# Side-chain swaps in a minibinder against ribosomal protein uL24

## The starting design and how it sits

The starting design is a helical minibinder of 88 residues. Its target is large ribosomal subunit protein uL24 from Novosphingobium aromaticivorans.

Target sequence: MAAAKIKKGDTVVVRSGKDKGRSGTVLQVLPKDEKVVVQGVNIAARHRKPSQQNPQGGIDRFEAPLHISKVSVADKDGKPTRVRFETKDGKKVRVAVKSGETIDG

Starting design: GLSIEEMFEEVVKNYEGKEALIELYKLYFYLVKEKGESEEEAYNFYADFIDRLVKEGKVSPEDASFFKRQAFFPFENPEDVIENFEEQ

The predicted pose of the binder on its target:
């Protein structure tokens, strides 16, 4: 598998679907599934039944995984960018393709 | 045999902190994927016990949210979830 172009902590922009245009921080990467979890994006819900420990029940809401094709990494200006790898000082870093700027810092 | 609730109770009796969260998750996965229990029923107990650990100050809300979120994922291997948690 090629090195991941999206990492936990990245800011990404949603390219398609119900959340198109939203930006968010990557909370988790699932490389085997080619999916990411993005803060505030693709929210799913599960009902909680009342119980002795939780007499009121409720609804739990969390970000569901989103396929990587539906997001783009954001550059320093918050604009979507493609990512390539370069070696700097013996370390592999991610670089925004158009600007040449390092994303990893 | 132990009931589902009693199984979760045994975890929180024998483990603390982050380890308790990991073991609760392993039990949730086992019940759903290995024993074929209802996801809804297993999640209710799983989430209730995580909430208890948060209320008792034994785990952070951030770590609790991480493990609750995993129940929304179609995943194949609990070791991937645990490794992901430890890489935080």
């Amino acid at each position: 598998m090629a090195a991941a172009k999206i990492k936990k902590g990245d800011t990404v922009v949603v390219r398609s679907g119900k959340d198109k245009g939203r930006s968010g921080t990557v909370l988790q990467v699932l490389p085997k599934d080619e999916k990411v979890v993005v803060q505030g994006v693709n929210i799913a819900a599960r009902h909680r039944k009342p119980s002795q420990q939780n007499p009121q029940g409720g609804i739990d809401r969390f970000e569901a995984p989103l396929h990587i094709s539906k997001v783009s990494v954001a550059d320093k200006d918050g604009k979507p960018t493609r990512v390539r790898f370069e070696t700097k000082d013996g370390k592999k870093v991610r670089v925004a393709v158009k600007s040449g700027e390092t994303i990893d810092g | 045999g132990l009931s589902i609730e009693e199984m979760f109770e045994e975890v929180v009796k024998n483990y603390e902190g982050k380890e308790a969260l990991i073991e609760l998750y392993k039990l949730y996965f086992y019940l759903v994927k290995e024993k074929g229990e209802s996801e809804e029923e297993a999640y209710n107990f799983y989430a209730d016990f995580i909430d208890r650990l948060v209320k008792e100050g034994k785990v952070s809300p951030e770590d609790a949210s991480f493990f609750k979120r995993q129940a929304f994922f179609p995943f194949e291997n609990p070791e991937d979830v645990i490794e992901n948690f430890e890489e935080q």

However plausible they seem, the structures and binding effects described here are computed predictions, not measurements.

Binder helix 3 lies against a basic stretch of the target, placing acidic side chains beside target Arg46, Arg48 and Lys49. Helix 4 and the following loop cover a more hydrophobic surface around target Phe62 and Pro65, and also reach target Gln28. Helix 5 meets the edge of the site near target Lys32.

Each variant is made from the running best and compared with it. Its swaps carry forward only if it improves on that design.

## p.Asp48Trp/p.Phe72Ile/p.Asn84Leu

Binder Asp48 forms a salt bridge with target Arg48 and a hydrogen bond with target Ser51. Binder Phe72 covers target Ala44, Ala45, Arg46, Asp60 and Phe62, while binder Asn84 bonds to the backbone of target Val29.

Replacing all three gives a predicted loss. The tryptophan reaches target Gln53 and Asn54, the isoleucine keeps only target Arg46 and Phe62, and the leucine merely grazes the surface. Lost charge pairing and thinner packing may both contribute.

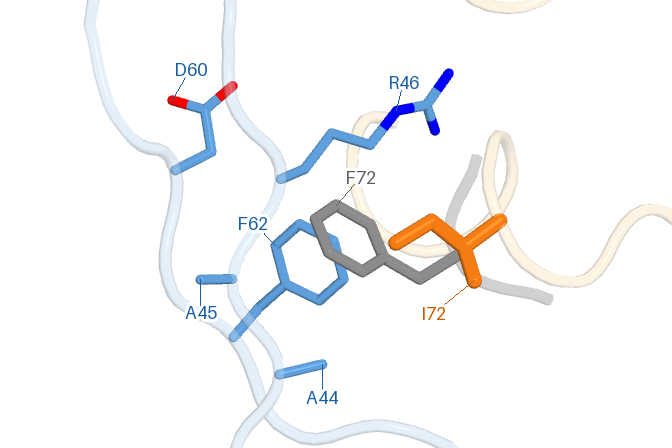
The p.Phe72Ile swap, with the old side chain gray, the new one orange, and target residues including Arg46 and Phe62 blue. In every panel, a dashed line is a polar contact in that particular model; the description keeps to bonds found in a majority of the models.

## p.Glu37Tyr/p.Gln70Leu/p.Phe72Met

Binder Glu37 lies in a loop without a lasting target partner. Binder Gln70 hydrogen-bonds to target Gln28, and binder Phe72 fills the patch beside target Phe62.

This variant is predicted to be harmful. The methionine retains much of the patch, but neither the tyrosine nor the leucine engages the target. Leucine's side chain cannot hydrogen-bond, so the missing link to target Gln28 is a reasonable suspect.

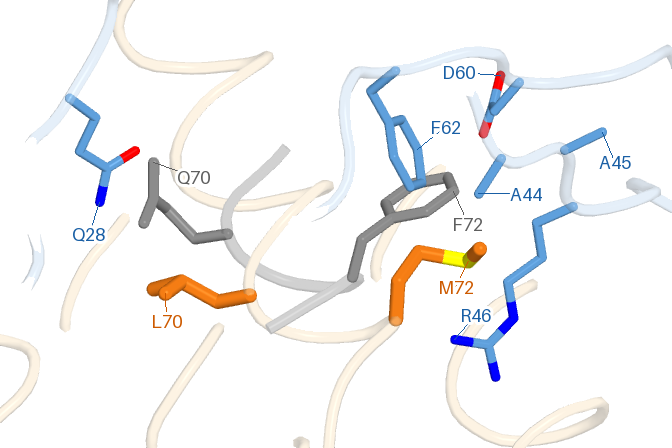
The p.Phe72Met/p.Gln70Leu swaps beside target Gln28, Arg46 and Phe62.

## p.Gln70Asn/p.Glu76Met

The binder's Gln70, partner of target Gln28, is shortened by one carbon. Its Glu76, which has no regular target contact, becomes hydrophobic.

The pair is predicted to be harmless, with no clear gain. The asparagine keeps the hydrogen bond and the methionine rests on target Leu30. Hydrogen bonds to target Arg46 and Lys49 disappear elsewhere, perhaps offsetting the new packing.

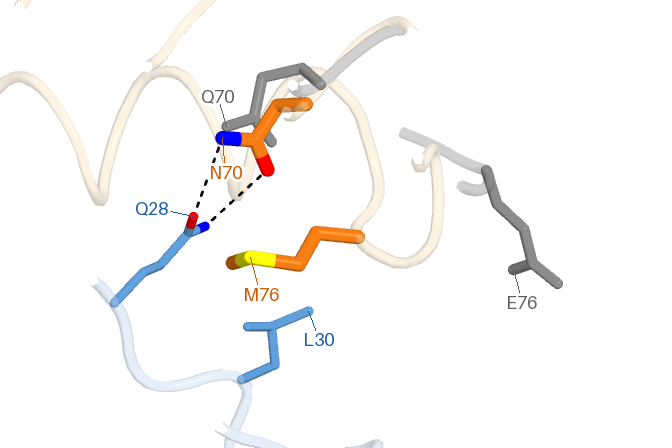
The p.Glu76Met/p.Gln70Asn swaps near target Gln28 and Leu30, with the old binder laid onto the new pose.

## p.Lys68Ile/p.Arg69Asp

Binder Lys68 and Arg69 both lie against target Phe62, and the lysine is also near the like charge of target Arg48.

The result is a large predicted loss, with no reliable placement of the binder. Lysine and arginine have long hydrocarbon stems that can cover an aromatic ring. Shorter replacements probably remove that support, although the two effects cannot be separated.

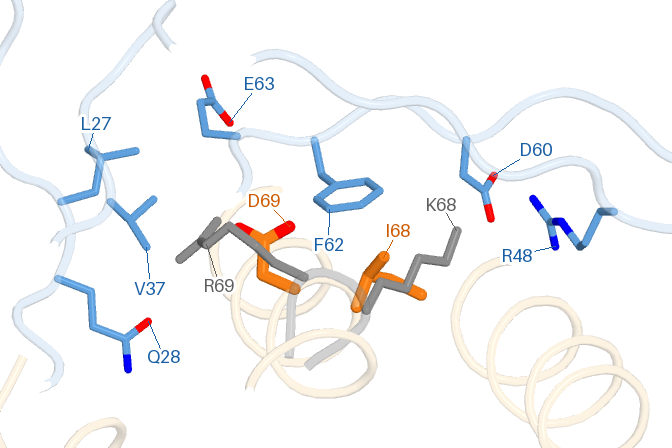
The p.Arg69Asp/p.Lys68Ile swaps with target Arg48, Asp60 and Phe62.

## p.Asn44Glu/p.Gln70Phe

Both original binder amides make hydrogen bonds: Asn44 to the backbone of target Lys49, and Gln70 to target Gln28.

Swapping them is predicted to be harmful. The glutamate now leans on target Lys49 and the phenylalanine on target Leu30, but both bonds are gone. Simple contact seems a poor substitute for these directional interactions.

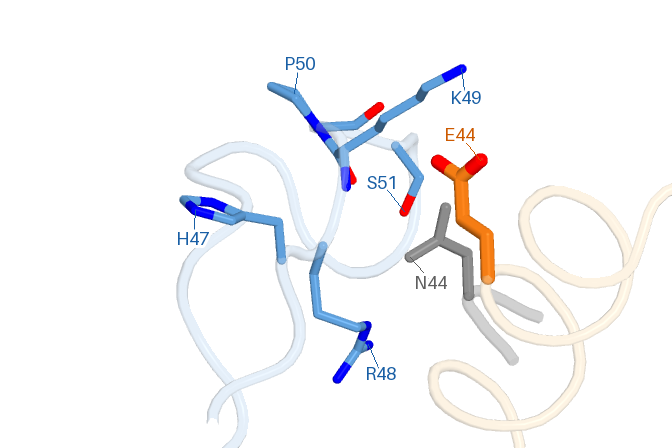
The p.Asn44Glu swap beside target Arg48, Lys49 and Pro50.

## p.Phe75Glu

Binder Phe75, in the loop after helix 4, makes no sustained contact with the target.

Glutamate here brings a predicted loss. It finds no partner either, so direct contacts do not explain the result. Salt bridges appear elsewhere while other contacts vanish, including binder Phe73 against target Leu30, which may reflect a shift in seating.

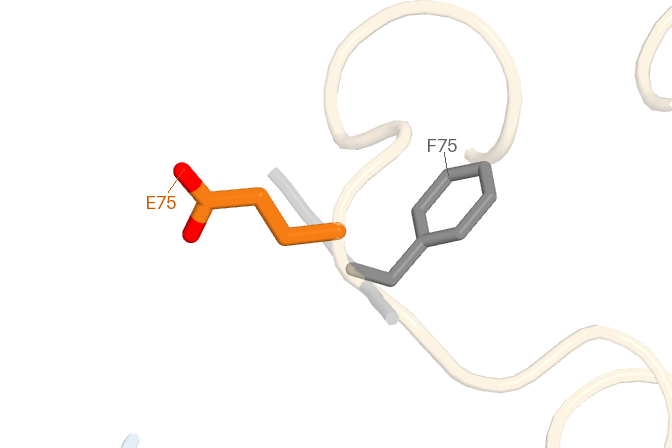
The p.Phe75Glu swap, with no target residue near enough to draw.

## p.Asn44Asp/p.Asp51Gly/p.Phe72Gly

Binder Asn44 holds the backbone of target Lys49, binder Asp51 pairs with target Arg48, and binder Phe72 supplies broad packing.

A predicted loss follows. The new aspartate pairs with target Arg48, but the glycines contribute almost no contact. Glycine removes the side chain and also tends to destabilize helices, so either effect could outweigh the new salt bridge.

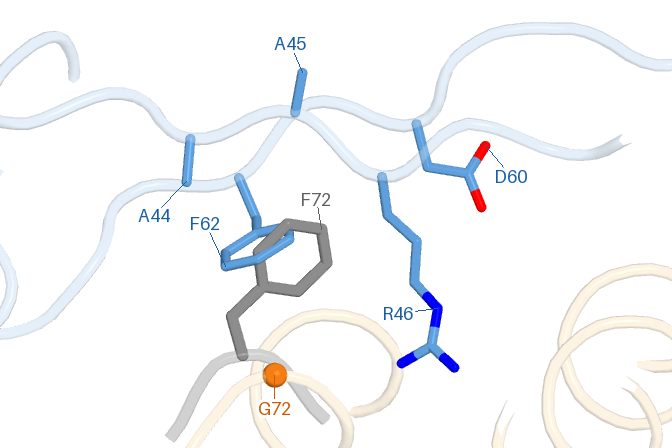
The p.Phe72Gly swap opposite target Ala44, Arg46 and Phe62.

## p.Phe49Thr/p.Phe72Met

These swaps remove aromatic rings from the binder: Phe49, which touches target Gln53, and Phe72, which spans the patch around target Phe62.

The prediction is essentially unchanged. The threonine loses its contact, while the methionine covers target Ala44, Ala45, Arg46 and Phe62. A flexible hydrophobic chain apparently can stand in for the ring at binder position 72, and the other ring looks dispensable.

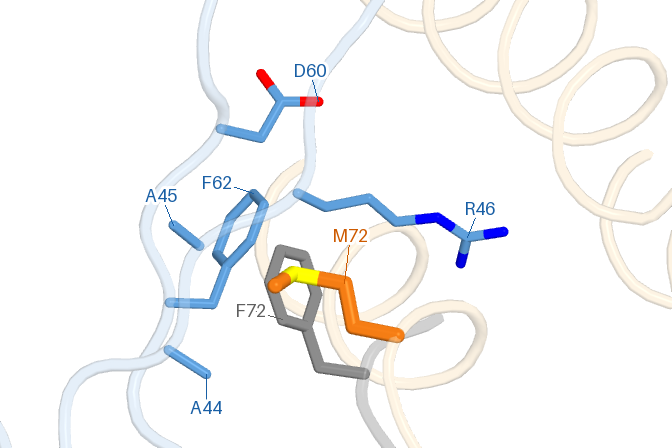
The p.Phe72Met swap against target Ala44, Ala45, Arg46 and Phe62.

## p.Glu39Ala/p.Lys55Gln/p.Phe72Tyr

Binder Glu39 forms a salt bridge with target Arg46, which binder Phe72 also touches. Binder Lys55 has no stable target partner.

Together the swaps are predicted to be harmless. The alanine bonds to target Arg46 through its backbone, the glutamine stays free, and the tyrosine settles on target Ala44, Phe62 and Ala64. These substitute contacts may compensate for those given up.

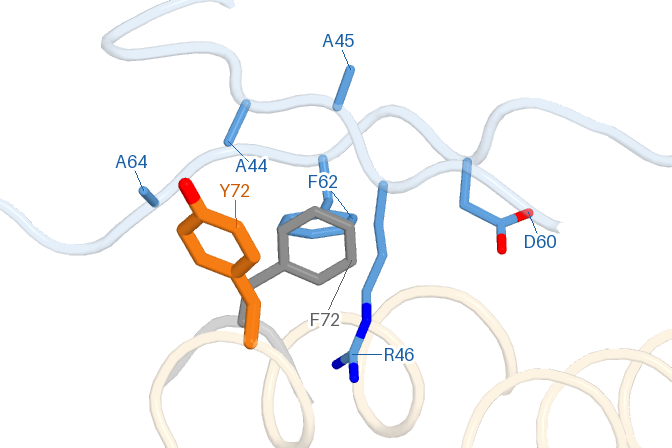
The p.Phe72Tyr swap with target Ala44, Phe62 and Ala64.

## p.Asp48Arg/p.Asn84Ala

Binder Asp48, partner of target Arg48 and Ser51, has its charge reversed. Binder Asn84, which meets target Gln28 and Val29, is trimmed to a methyl group.

This combination is predicted to be harmful. The new arginine keeps only the contact with target Gln53, and the alanine just brushes target Lys8. A positive charge likely suits this basic stretch poorly, though the lost asparagine may also matter.

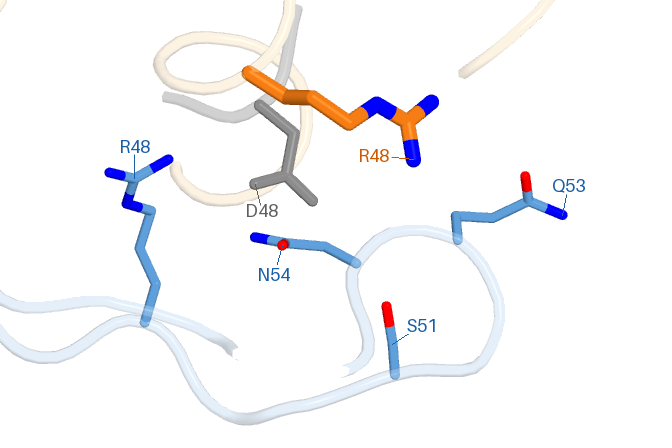
The binder's p.Asp48Arg swap near target Arg48, Ser51 and Gln53.

## p.Gln70Asn

Binder Gln70, which hydrogen-bonds to target Gln28, is now shortened with no accompanying swap.

The outcome is a predicted gain, and this variant becomes the running best. The bond survives, binder Gln88 reaches target Lys8, and binder Phe73 leaves target Leu30 and Val37. The shorter amide may let the binder seat more favorably. The same swap gives no gain alongside p.Glu76Met, so a companion can mask a useful change.

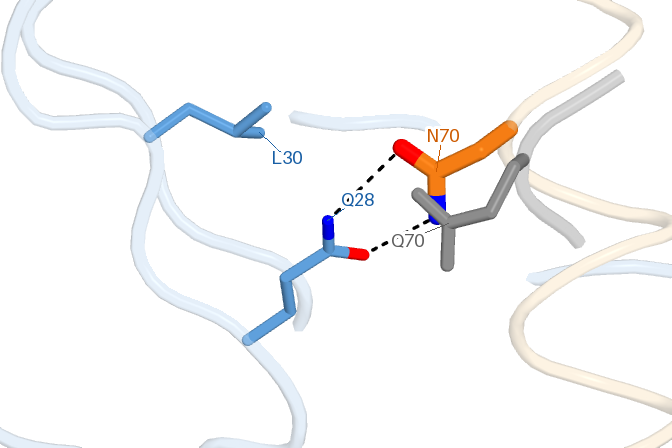
The p.Gln70Asn swap beside target Gln28 and Leu30.

## p.Phe49Thr/p.Asn84Gln

In the running best, which now carries Asn70, binder Phe49 only skims target Gln53. Binder Asn84 hydrogen-bonds to target Gln28 and the backbone of target Val29.

Neither gain nor loss is predicted. The glutamine reproduces those bonds and the threonine remains peripheral, which probably explains the similar result.

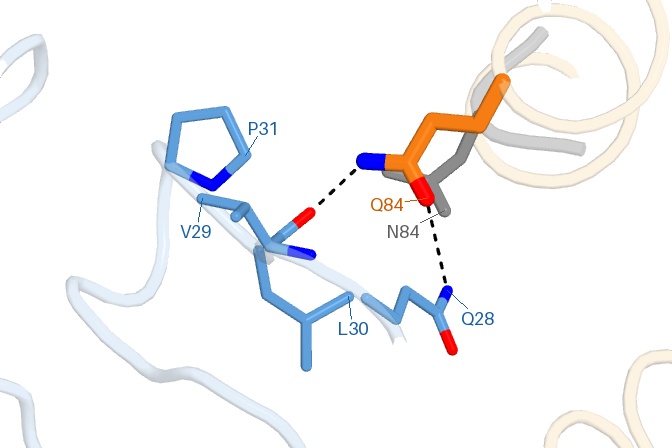
The p.Asn84Gln swap near target Gln28 and Val29.

## p.Tyr43Arg/p.Ala47Ser/p.Asp48Ser

Binder Tyr43, Ala47 and Asp48 surround target Arg48. The tyrosine also lies along target Arg46 and hydrogen-bonds to target Asp60.

These swaps are predicted to be very harmful, and no dependable bound arrangement emerges. A likely cause is that they remove both packing and charge complementarity while adding a positive charge beside the target's arginines.

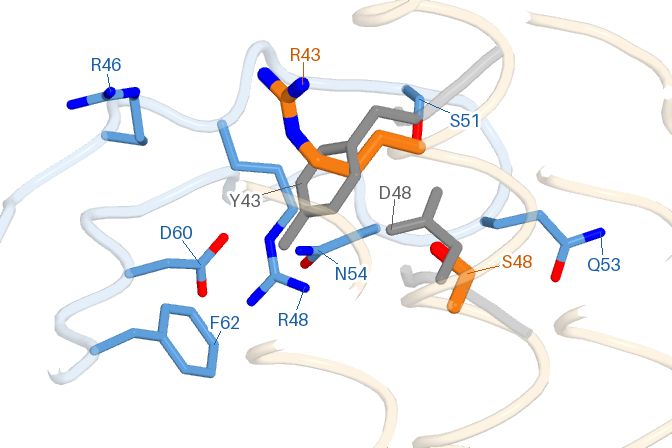
The p.Asp48Ser/p.Tyr43Arg swaps with target Arg46, Arg48 and Asp60.

## p.Phe72Met/p.Phe75Glu

Binder Phe72 now touches only target Arg46 and Phe62, and binder Phe75 still lacks a consistent partner.

The pair is predicted to be helpful, and both swaps join Asn70 in the running best. The methionine extends the packing to target Ala44 and Ala45. The glutamate forms a salt bridge with target Lys35 and touches target Pro65, despite the nearby negative charge of target Asp33.

On the starting design, p.Phe75Glu alone finds no partner and gives a predicted loss. Its value therefore seems to depend on how its neighbors position the loop, although neither swap can claim this gain alone.

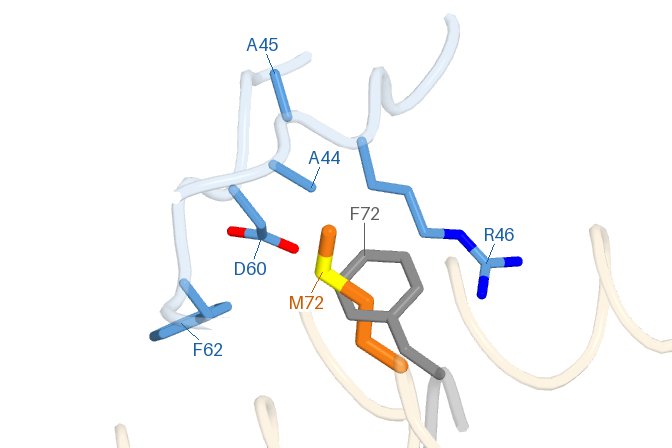
The p.Phe72Met swap over target Ala44, Ala45, Arg46 and Phe62.

## p.Glu39Asp/p.Glu75Met/p.Glu76Arg

Binder Glu39 pairs with target Arg46, and binder Glu75 with target Lys35. Binder Glu76 now bonds to target Gln28 and touches target Leu30.

Changing these glutamates produces a predicted loss. The aspartate preserves its salt bridge, but the methionine disengages and the arginine keeps only target Leu30. The loop's lost polar contacts are the likeliest explanation.

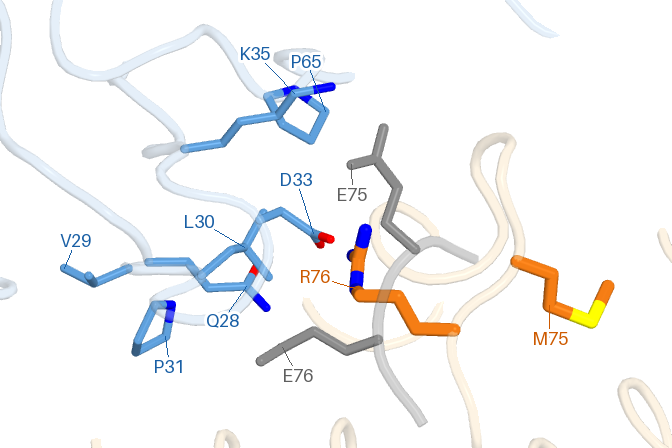
The p.Glu76Arg/p.Glu75Met swaps near target Gln28, Leu30 and Lys35.

## p.Asn84Gln

In this running best, binder Asn84 makes only glancing contact with target Gln28 and Val29.

Lengthening it is predicted to be harmless but brings no advantage. The glutamine hydrogen-bonds to both residues, while binder Glu76 loses its bond to target Gln28. The binder may simply be trading one interaction for another.

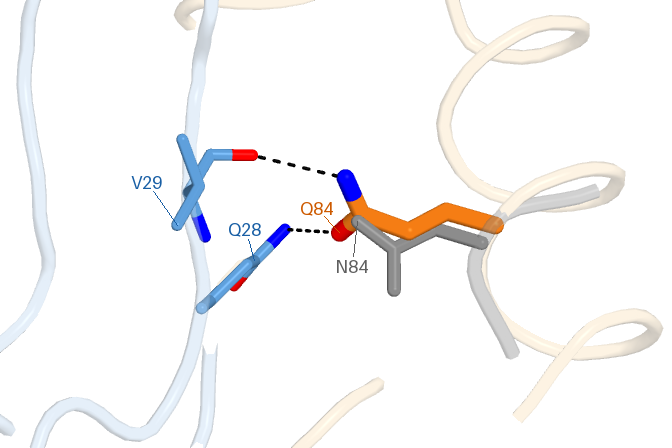
The p.Asn84Gln swap facing target Gln28 and Val29.

## p.Glu5Met/p.Phe49Ser/p.Phe73Met

Binder Glu5 grazes target Gln53, and binder Phe49 rests against it. Binder Phe73 spreads across target Ala44, Phe62, Glu63, Ala64 and Pro65.

Here the predicted loss is large. Binder Met5 touches target Gln53 as the serine lets go. Binder Met73 reaches only target Leu30 and Pro65, and neighboring Met72 loses target Ala44 and Ala45. Since threonine is tolerated at binder position 49, removal of the Phe73 ring is the leading suspect, though it is not tested alone.

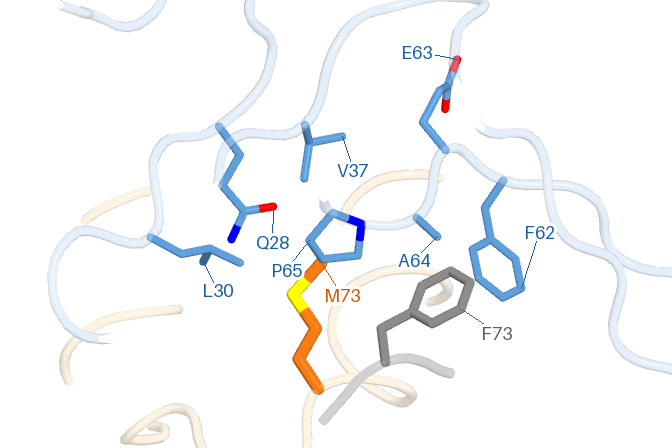
The p.Phe73Met swap with target Leu30, Phe62 and Pro65.

## p.Arg69Phe

Binder Arg69 hydrogen-bonds to target Gln28 while lying across target Val37 and Phe62.

This single swap is predicted to be severely harmful, leaving the binder's position uncertain. Arginine probably fits because it combines a flexible stem with a polar tip, and a rigid ring offers neither. The large predicted loss with p.Lys68Ile/p.Arg69Asp agrees with that reading.

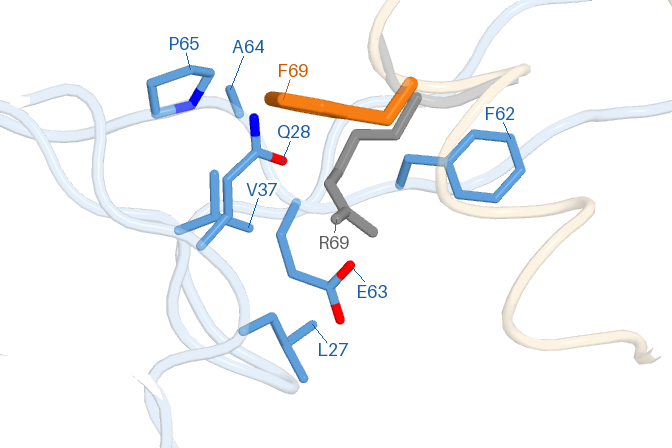
The p.Arg69Phe variant laid onto the earlier design's pose, near target Gln28, Val37 and Phe62.

## p.Asn14Lys/p.Asn44Asp/p.Glu76Met

Binder Asn14 has no persistent target contact. Binder Asn44 rests on target Arg48, and binder Glu76 meets target Gln28 and Leu30.

The variant brings a predicted gain and becomes the running best. The aspartate keeps its packing and adds a bond to the backbone of target Lys49. The methionine stays on target Leu30 without bonding to target Gln28, and the lysine remains free. An acid beside basic residues and a hydrophobic chain beside leucine are both plausible benefits, but their shares are unknown.

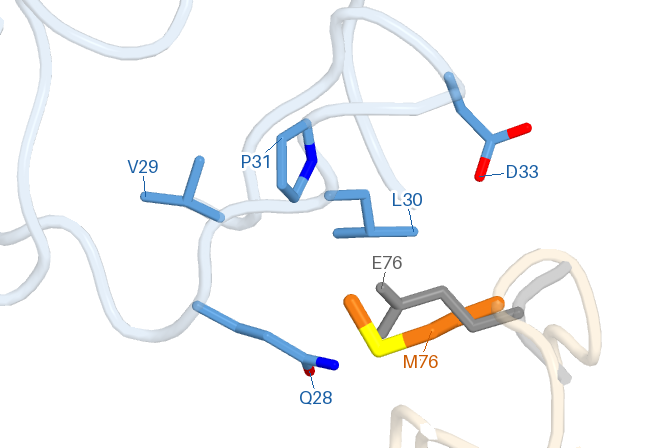
The p.Glu76Met swap beside target Gln28 and Leu30.

## The final design

The overall best carries p.Asn14Lys/p.Asn44Asp/p.Gln70Asn/p.Phe72Met/p.Phe75Glu/p.Glu76Met. It shows a large predicted gain over the start, and its interface is modelled with confidence.

Final sequence: GLSIEEMFEEVVKKYEGKEALIELYKLYFYLVKEKGESEEEAYDFYADFIDRLVKEGKVSPEDASFFKRNAMFPEMNPEDVIENFEEQ

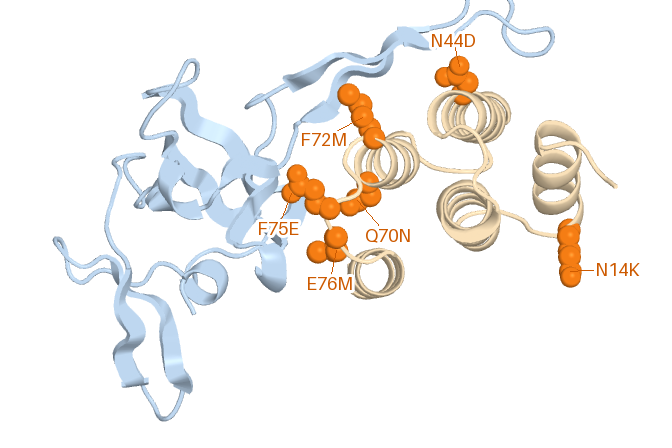
The whole final complex, with the target pale blue, the binder pale orange and side chains that differ from the start as orange spheres.

## What this target wants from a binder

Opposite target Arg46, Arg48 and Lys49, the predictions favor an acidic helix with close packing. Binder Tyr43, Ala47 and Asp48 form its center, supported by Asp44 and Asp51. Binder Glu39 appears more negotiable.

Around target Phe62, they favor long or aromatic side chains. Binder Arg69 has the clearest individual support, with Lys68 packing alongside it and Phe73 apparently needing its ring. Binder position 72 accepts methionine, phenylalanine or tyrosine, whereas variants with isoleucine or glycine there fare worse.

Near target Gln28, they favor a hydrogen-bonding amide at binder position 70, preferably asparagine. In the following loop, binder Glu75 can pair with target Lys35 and binder Met76 can cover target Leu30, though both accompany predicted gains only in certain combinations. Binder position 49 tolerates threonine, and position 84 takes either amide.

The predictions argue against adding positive charge opposite the target's arginines, placing glycine in the interface helices, making binder position 70 hydrophobic, or giving up binder Arg69 or Phe73.